# A nanobody against DNA polymerase III subunit chi

A loop phenylalanine, ringed by nanobody side chains in the starting model, marked the binding site on DNA polymerase III subunit chi from Gammaproteobacteria. Every structure and binding effect described here was computed rather than measured.

Target sequence: MTQIDFYTLADEQEAARLDFACRLIETIWRKGHQLYVFVDDDVAVAHLDELLWAFRADSFVPHARLDSQVQAPIHVGCDEAGGTHHDVLVNLAAQIPACFSRFERVTEIITADEQVLQNKREAWRFYRQRGYPLKHHDMRR

Starting nanobody: QVQLQESGGGLVQAGGSLRLSCAVSGIPASLAFMYWYRQAPGKQRELVAIITPEGRIKYADSAKGRFTISRDNTKNTVYLQMDNLKPEDTAVYYCNAYYDSQQYWGQGTQVTVSS

Here is the predicted structure of the unmutated complex.
Amino acid sequence: MTQIDFYTLADEQEAARLDFACRLIETIWRKGHQLYVFVDDDVAVAHLDELLWAFRADSFVPHARLDSQVQAPIHVGCDEAGGTHHDVLVNLAAQIPACFSRFERVTEIITADEQVLQNKREAWRFYRQRGYPLKHHDMRR
Amino acid sequence: QVQLQESGGGLVQAGGSLRLSCAVSGIPASLAFMYWYRQAPGKQRELVAIITPEGRIKYADSAKGRFTISRDNTKNTVYLQMDNLKPEDTAVYYCNAYYDSQQYWGQGTQVTVSS
Repeated sequence: MTQIDFYTLADEQEAARLDFACRLIETIWRKGHQLYVFVDDDVAVAHLDELLWAFRADSFVPHARLDSQVQAPIHVGCDEAGGTHHDVLVNLAAQIPACFSRFERVTEIITADEQVLQNKREAWRFYRQRGYPLKHHDMRR
Repeated sequence: QVQLQESGGGLVQAGGSLRLSCAVSGIPASLAFMYWYRQAPGKQRELVAIITPEGRIKYADSAKGRFTISRDNTKNTVYLQMDNLKPEDTAVYYCNAYYDSQQYWGQGTQVTVSS
């Protein structure tokens, strides 16, 4: 059954949320997992693609846009049907994608921003009401 | 069977140039994430350059402006042109490919830069 992980950050800025996401994505990939990173739209896809390219000057995590059809362990997309990866979904979008239950793990990332907090409170309720195991990682310290 | 074979290393004076080659067999280099790494004695292996299937290129700070990665798809070969070499560039240079959820490594080629 899909495991849901929520990470709560102290920062309210989306830039901090995306930086945390890039570092988490790298950690998950280095453990041998394949990931789908789900974002809101094509503008967000392009932005995250560039962030993953640039967030470390001395390394590169192998990633590609889902719609490029390039084989990569990390795909970035806004397609709710997802691709072929089933290990980890990193959800950076406002909505929960239809493909979420096909993954072994789903990651949600929360900032102190009020809109993100409310949106992810709704997401928590959605998962809880459906009986998914939930774990909260409090990164505020 | 997948094989990566580096060549082109050797001894060169500081300020000189070398061109390393990585001959790839068993997979199409054009569809792989192709890396050059290096490892100096007593140090950890470090990234030098990458070329992606889409042709995007990134260099480590130590290589920028001096090294050039390229790929010849007709020869299934990846190159590292190294210019203005410094003694600090002395290392074993490794070719690496990520393809179809697997990583492949070459045996390495020694580059020695004398002062």

Numbering is sequential along each chain and follows no antibody scheme. Each step made substitutions in the incumbent, the best nanobody so far.

## 1. Tyr99Leu + Ser101Met + Gln102Arg

In CDR3, Tyr99 grazed target Gln71, Ser101 hydrogen-bonded to target Gln34, and Gln102 had no lasting partner. The variant ranked worse. Met101 replaced the hydrogen bond with packing, perhaps a poor trade while Leu99 and Arg102 gained nothing.

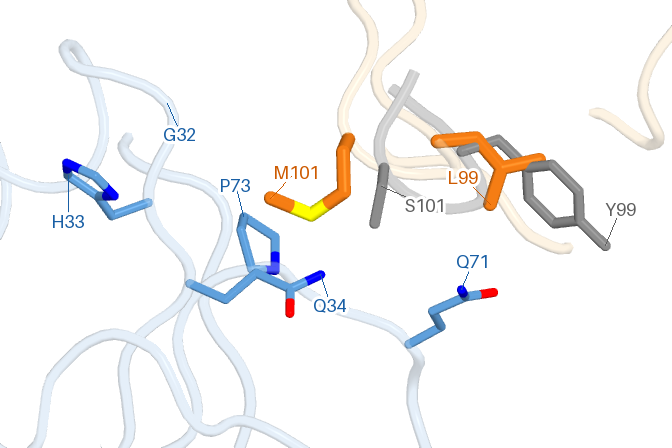
Ser101Met and Tyr99Leu (old side chains gray, new orange) near target Gln34 and Gln71 (blue). Dashes in these pictures mark polar contacts in a single prediction; the discussion ignores those that don't recur across predictions.

## 2. Thr52Val

Thr52 in CDR2 rested against target Trp53 and Phe60. The predicted effect was negative, and the complex could not be modelled reliably. Valine has nearly threonine's shape, so the hydroxyl may have mattered, although the contacts did not show how.

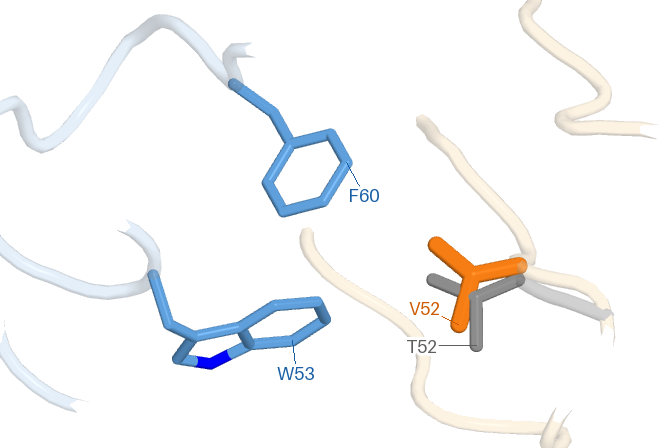
Thr52Val beside target Trp53 and Phe60.

## 3. Arg56Val + Ser101Leu + Gln103Leu

The binder's Arg56, in CDR2, formed salt bridges with target Asp49 and Glu50 and lay against Trp53. In CDR3, Ser101 bonded to target Gln34, while Gln103 lacked a steady partner. This step scored far below the incumbent and left the binding mode uncertain. Removing the positive charge was a plausible cause.

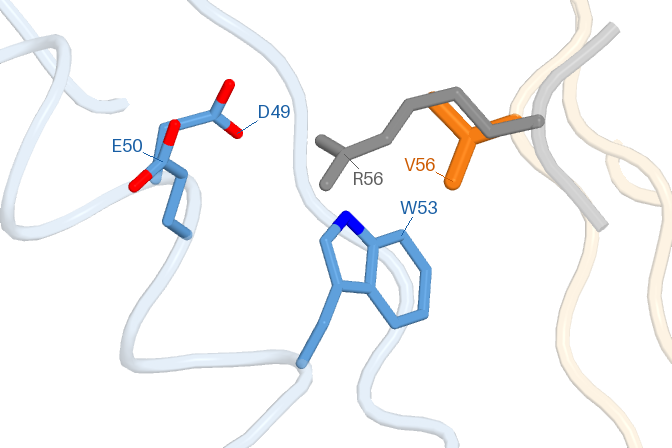
Arg56Val with target Asp49, Glu50 and Trp53.

## 4. Tyr98Met

Tyr98 in CDR3 leaned on target Pro73. Methionine was predicted to strengthen binding and was carried forward. It met target Trp29 and Pro62 instead, suggesting that a flexible chain fitted this nonpolar patch more easily than a rigid ring.

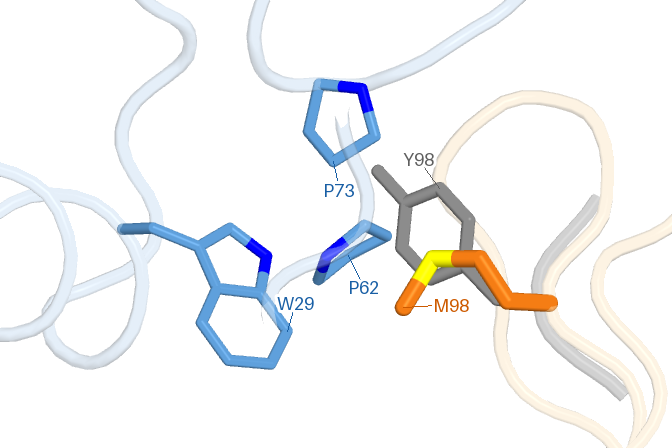
Tyr98Met among target Trp29, Pro62 and Pro73.

## 5. Met98Gln + Tyr99Leu + Ser101Met

Met98 touched target Trp29 and Pro62, Tyr99 had no consistent contact, and Ser101 bonded to target Gln34. The variant ranked far better and became the incumbent.

Met101 spread across target Trp29, Gly32, His33, Gln34 and Pro73. Gln98 kept target Pro62, Leu99 reached target Gln71, and the binder's unchanged Asp100 gained two hydrogen bonds, one to target Gln34 and one backbone-to-backbone with Gln71. Leu99 and Met101 had not achieved this alongside Tyr98 and Arg102 in step 1, so their fit probably depended on the rest of the loop.

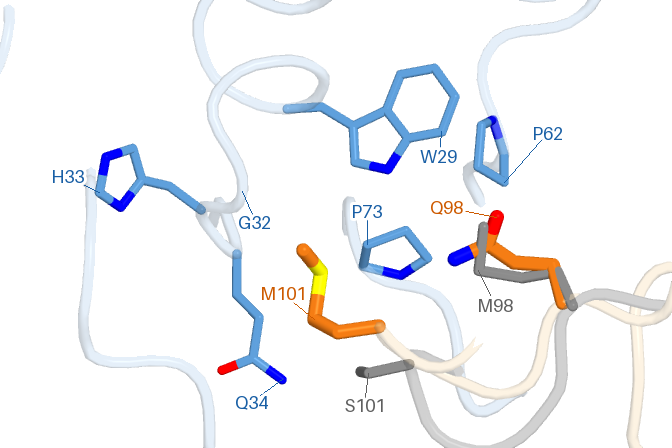
Ser101Met and Met98Gln with target Trp29, Gln34, Pro62 and Pro73.

## 6. Arg56Ser + Leu99Phe + Met101Val

Binder Arg56 paired with the target's acids, Leu99 met target Gln71, and Met101 covered the patch around target Trp29. The result was expected to be a much weaker binder. Ser56 kept only target Trp53, Phe99 skimmed target Gln71, and Val101 reached only target Gln34. Losing the salt bridges and both Asp100 bonds apparently outweighed gains elsewhere, including a hydrogen bond from binder Tyr35 to target Phe60's backbone.

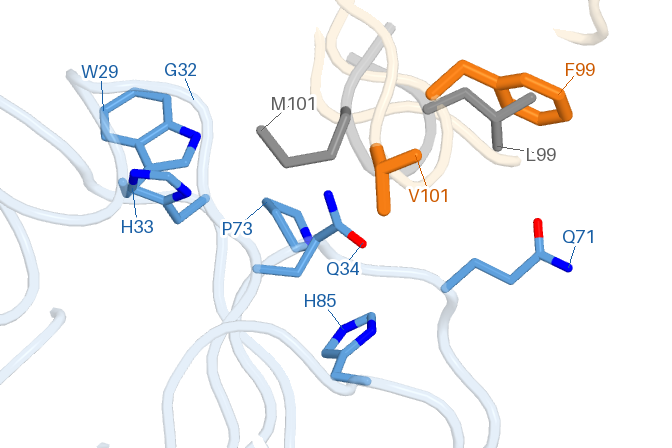
Met101Val and Leu99Phe near target Trp29, Gln34 and Gln71.

## 7. Pro53Phe + Lys58Arg + Tyr59Thr

In CDR2, Pro53 touched target Val70, Lys58 hydrogen-bonded to the target backbone at Trp53, Arg56 and Ser59, and Tyr59 brushed target Ala57. The variant ranked far worse, with no dependable placement. Proline's rigidity or lysine's compact charged tip may have been needed.

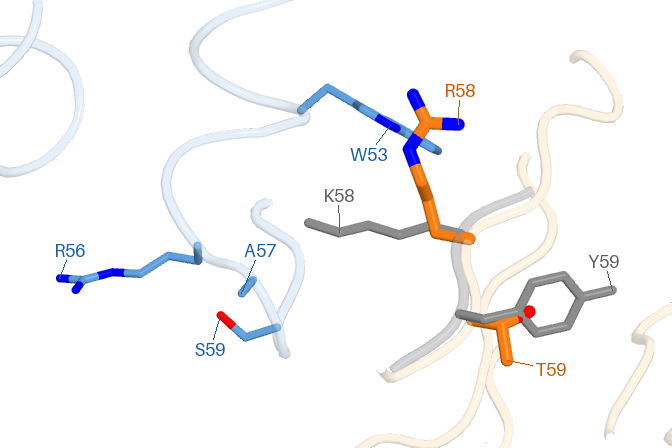
Lys58Arg and Tyr59Thr, laid onto the incumbent's pose, near target Trp53, Arg56, Ala57 and Ser59.

## 8. Tyr59Asp + Leu99Ile + Asp100Tyr

Tyr59 grazed target Ala57, Leu99 lay on target Gln71, and Asp100 bonded to target Gln34 and Gln71. The predicted effect was strongly negative. Tyr100 merely packed against target Gln71, Ile99 disengaged, and Met101 lost target Trp29, while Asp59 stayed marginal. The damage therefore probably lay in CDR3.

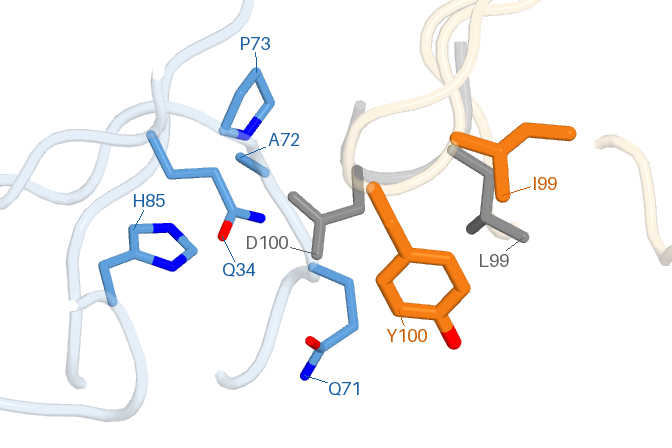
Asp100Tyr and Leu99Ile with target Gln34, Gln71 and His85.

## 9. Gln98Tyr

Gln98 sat against target Pro62. Restoring tyrosine scored far below the incumbent. The new side chain hydrogen-bonded to target Trp29 and touched both nearby prolines, but binder Leu99 left target Gln71 and Asp100 lost both bonds. The bulky ring seemed to gain its own contacts by unseating its neighbours.

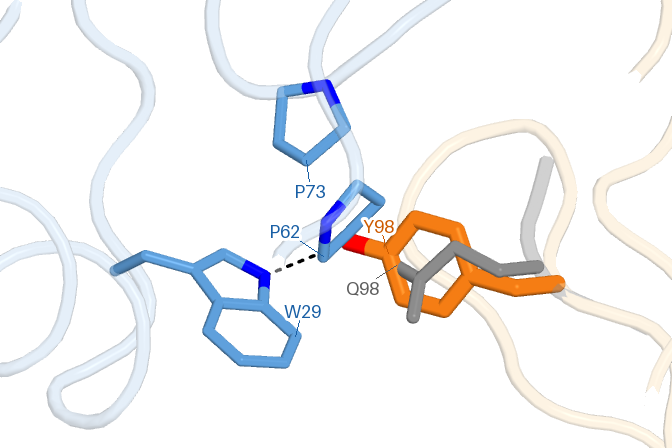
Gln98Tyr beside target Trp29, Pro62 and Pro73.

## 10. Phe33Leu + Arg56Phe + Lys58Gly

Phe33 in CDR1 nestled among target Phe60, Pro62, Val70 and Ala72, while binder Arg56 and Lys58 supplied salt bridges and bonds to the target backbone. The substitutions were predicted to weaken binding greatly, and no reliable complex emerged. Removing an aromatic ring and two positive charges likely stripped away too many anchors.

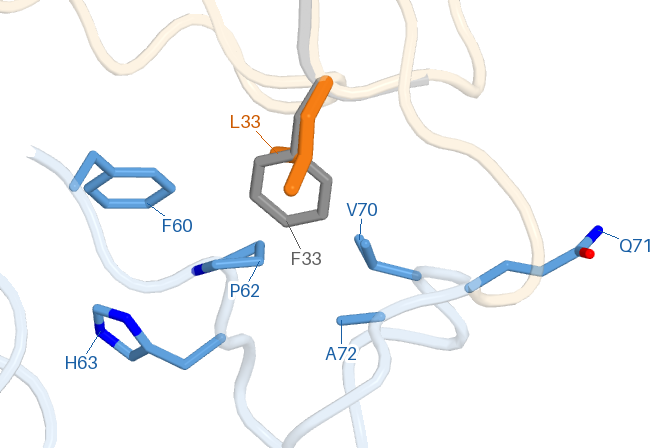
Phe33Leu, laid onto the incumbent's pose, with target Phe60, Pro62, Val70 and Ala72.

## 11. Phe33Val + Tyr35Trp + Ile57Leu

Phe33 and Tyr35 in CDR1 both contacted target Phe60, and Ile57 in CDR2 skimmed target Trp53. This combination ranked far worse and could not be placed with confidence. Shrinking one aromatic side chain while enlarging the other may have spoiled the fit around target Phe60.

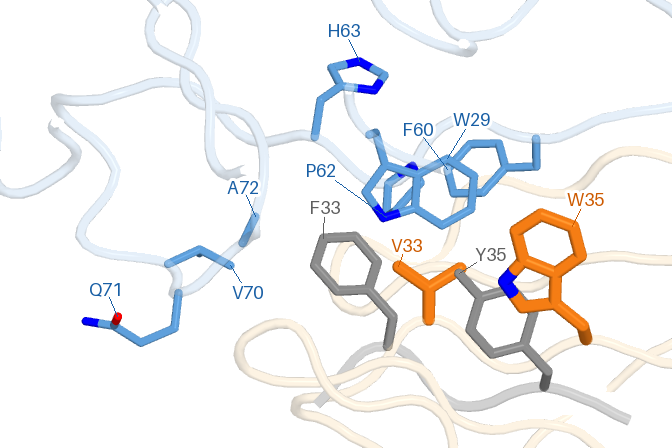
Phe33Val and Tyr35Trp near target Phe60, Pro62 and Val70.

## 12. Gln98Tyr + Met101Asn + Gln103Lys

Gln98 touched target Pro62, Met101 filled the patch by target Trp29, and Gln103 had no regular partner. The predicted effect was large and negative. Tyr98 again bonded to target Trp29 as Leu99's packing and Asp100's bonds disappeared. Asn101 hardly reached the target, and Lys103 found no partner. Given step 9, tyrosine alone could have explained a large drop.

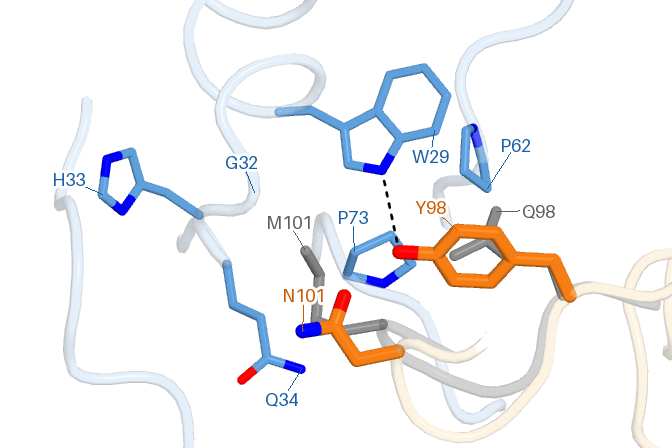
Met101Asn and Gln98Tyr with target Trp29, Gly32, Gln34 and Pro73.

## 13. Gln98Asn + Leu99Tyr + Met101Gly

The outgoing residues contacted the target at Pro62, Gln71 and the Trp29 patch, respectively. The variant scored below the incumbent. All three replacements made only glancing contact, and Asp100's bonds vanished, although Tyr35 bonded to target Phe60's backbone. Asparagine and glycine probably lacked the reach to hold the loop in place.

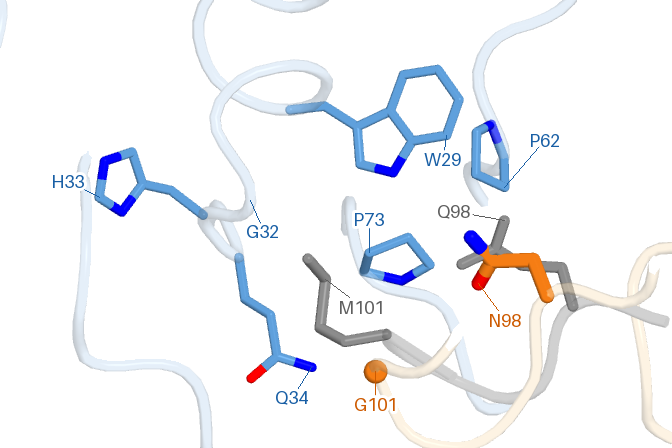
Met101Gly and Gln98Asn near target Trp29, Gln34, Pro62 and Pro73.

## 14. Arg56Trp

Binder Arg56 bridged to target Asp49 and Glu50 and rested on Trp53. The tryptophan variant was expected to be a far weaker binder, and its position was uncertain. This lone substitution supported the idea that the acidic helix favored a positive charge, though tryptophan's bulk may also have hurt.

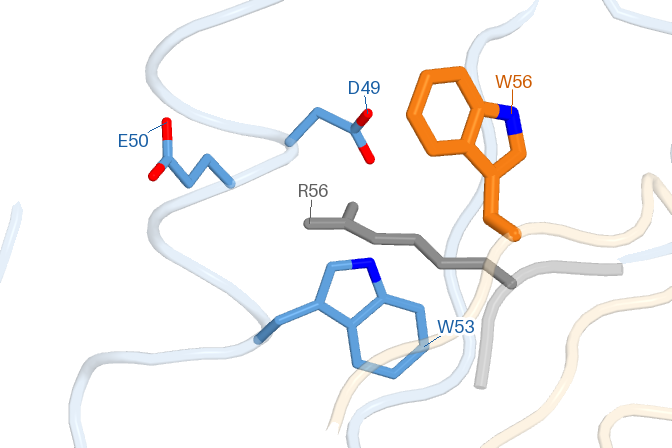
Arg56Trp beside target Asp49, Glu50 and Trp53.

## 15. Phe33Met + Arg56Ser + Ile57Asp

Binder Phe33 occupied the nonpolar cluster around target Phe60, Arg56 held the salt bridges, and Ile57 brushed target Trp53. The step ranked far worse and yielded no trustworthy model. Losing the ring, or swapping positive charge for negative near an acidic helix, could each have contributed.

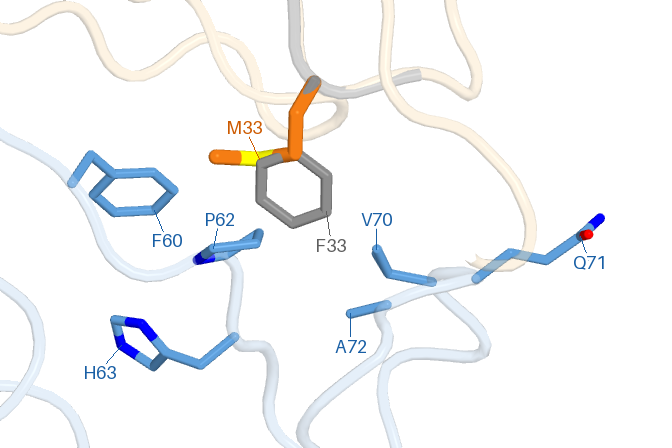
Phe33Met, laid onto the incumbent's pose, among target Phe60, Pro62, Val70 and Ala72.

## 16. Ile57Leu

Ile57 only grazed target Trp53. Leucine ranked about the same and was not kept. Its contact was equally faint, which suggested that the CDR1 substitutions had caused the drop in step 11.

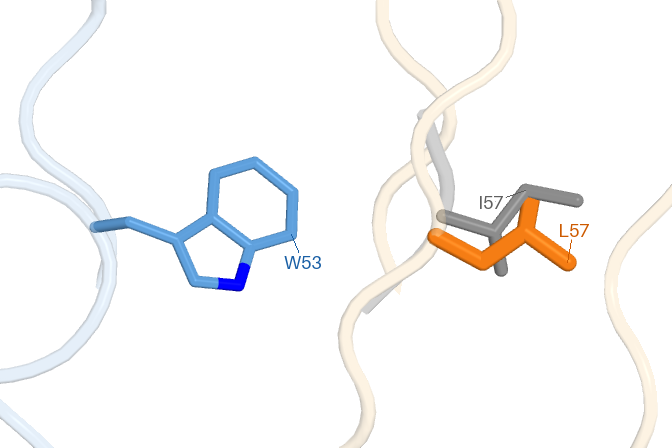
Ile57Leu next to target Trp53.

## 17. Leu99Tyr + Met101Gly + Gln102Arg

Leu99 met target Gln71, Met101 spanned the target's Trp29 patch, and Gln102 had no stable contact. The change was predicted to weaken binding. Tyr99 and Gly101 scarcely met the target, Arg102 added nothing, and Asp100's bonds were lost. New contacts with target Phe60 and His63 apparently did not offset the looser CDR3.

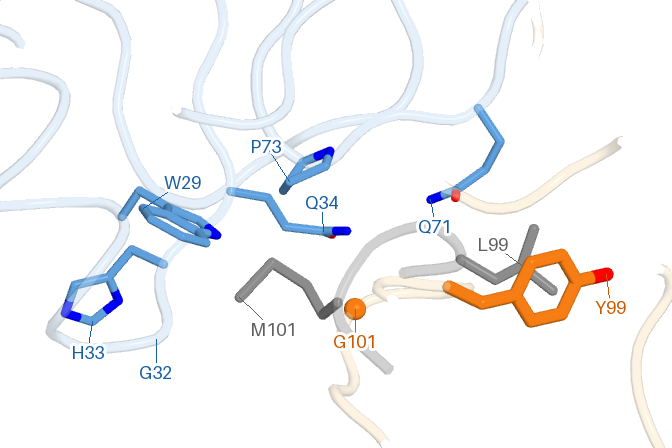
Met101Gly and Leu99Tyr with target Trp29, Gln34 and Gln71.

## 18. Gln98Tyr + Leu99Tyr + Met101Gly

Gln98, Leu99 and Met101 lay against target Pro62, Gln71 and the Trp29 patch. This variant scored far below the incumbent. Tyr98 returned to target Pro73, the other two made only faint contact, and Asp100's bonds broke. Step 13 differed only in having Asn98 and fell less, again suggesting that the ring was a liability.

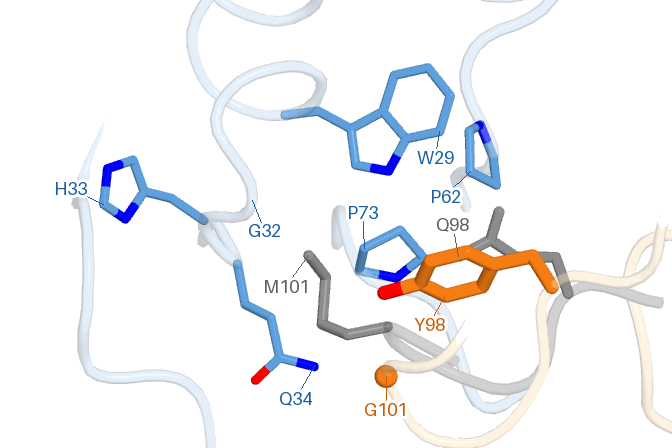
Met101Gly and Gln98Tyr near target Trp29, Gln34, Pro62 and Pro73.

## What the predictions favored

The best design came from step 5. It differed from the start by Tyr98Gln + Tyr99Leu + Ser101Met, ranked far better, and had a confidently predicted interface.

Final nanobody: QVQLQESGGGLVQAGGSLRLSCAVSGIPASLAFMYWYRQAPGKQRELVAIITPEGRIKYADSAKGRFTISRDNTKNTVYLQMDNLKPEDTAVYYCNAQLDMQQYWGQGTQVTVSS

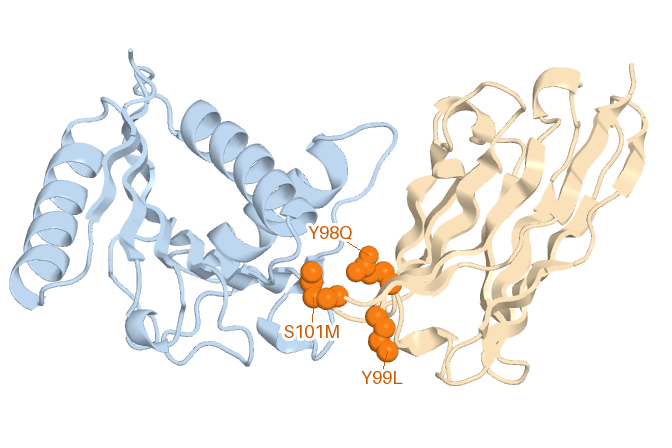
The final complex, with the target pale blue, the binder pale orange and side chains changed from the start as orange spheres.

The predictions favored keeping the binder's aromatic Phe33 and Tyr35 around target Phe60, Thr52 beside target Trp53, a positive Arg56 facing target Asp49 and Glu50, and Lys58 bonded to the target backbone. Of these, only positions 52 and 56 were tested alone.

In CDR3, they favored flexible glutamine or methionine at 98 and, as a set with Gln98, leucine at 99 against target Gln71, a hydrogen-bonding aspartate at 100, and a long, nonpolar methionine at 101 reaching target Trp29 and Pro73. They argued against tyrosine at 98, valine at 52, an uncharged residue at 56, and combinations that shortened the side chain at 101 or broke Asp100's hydrogen bonds.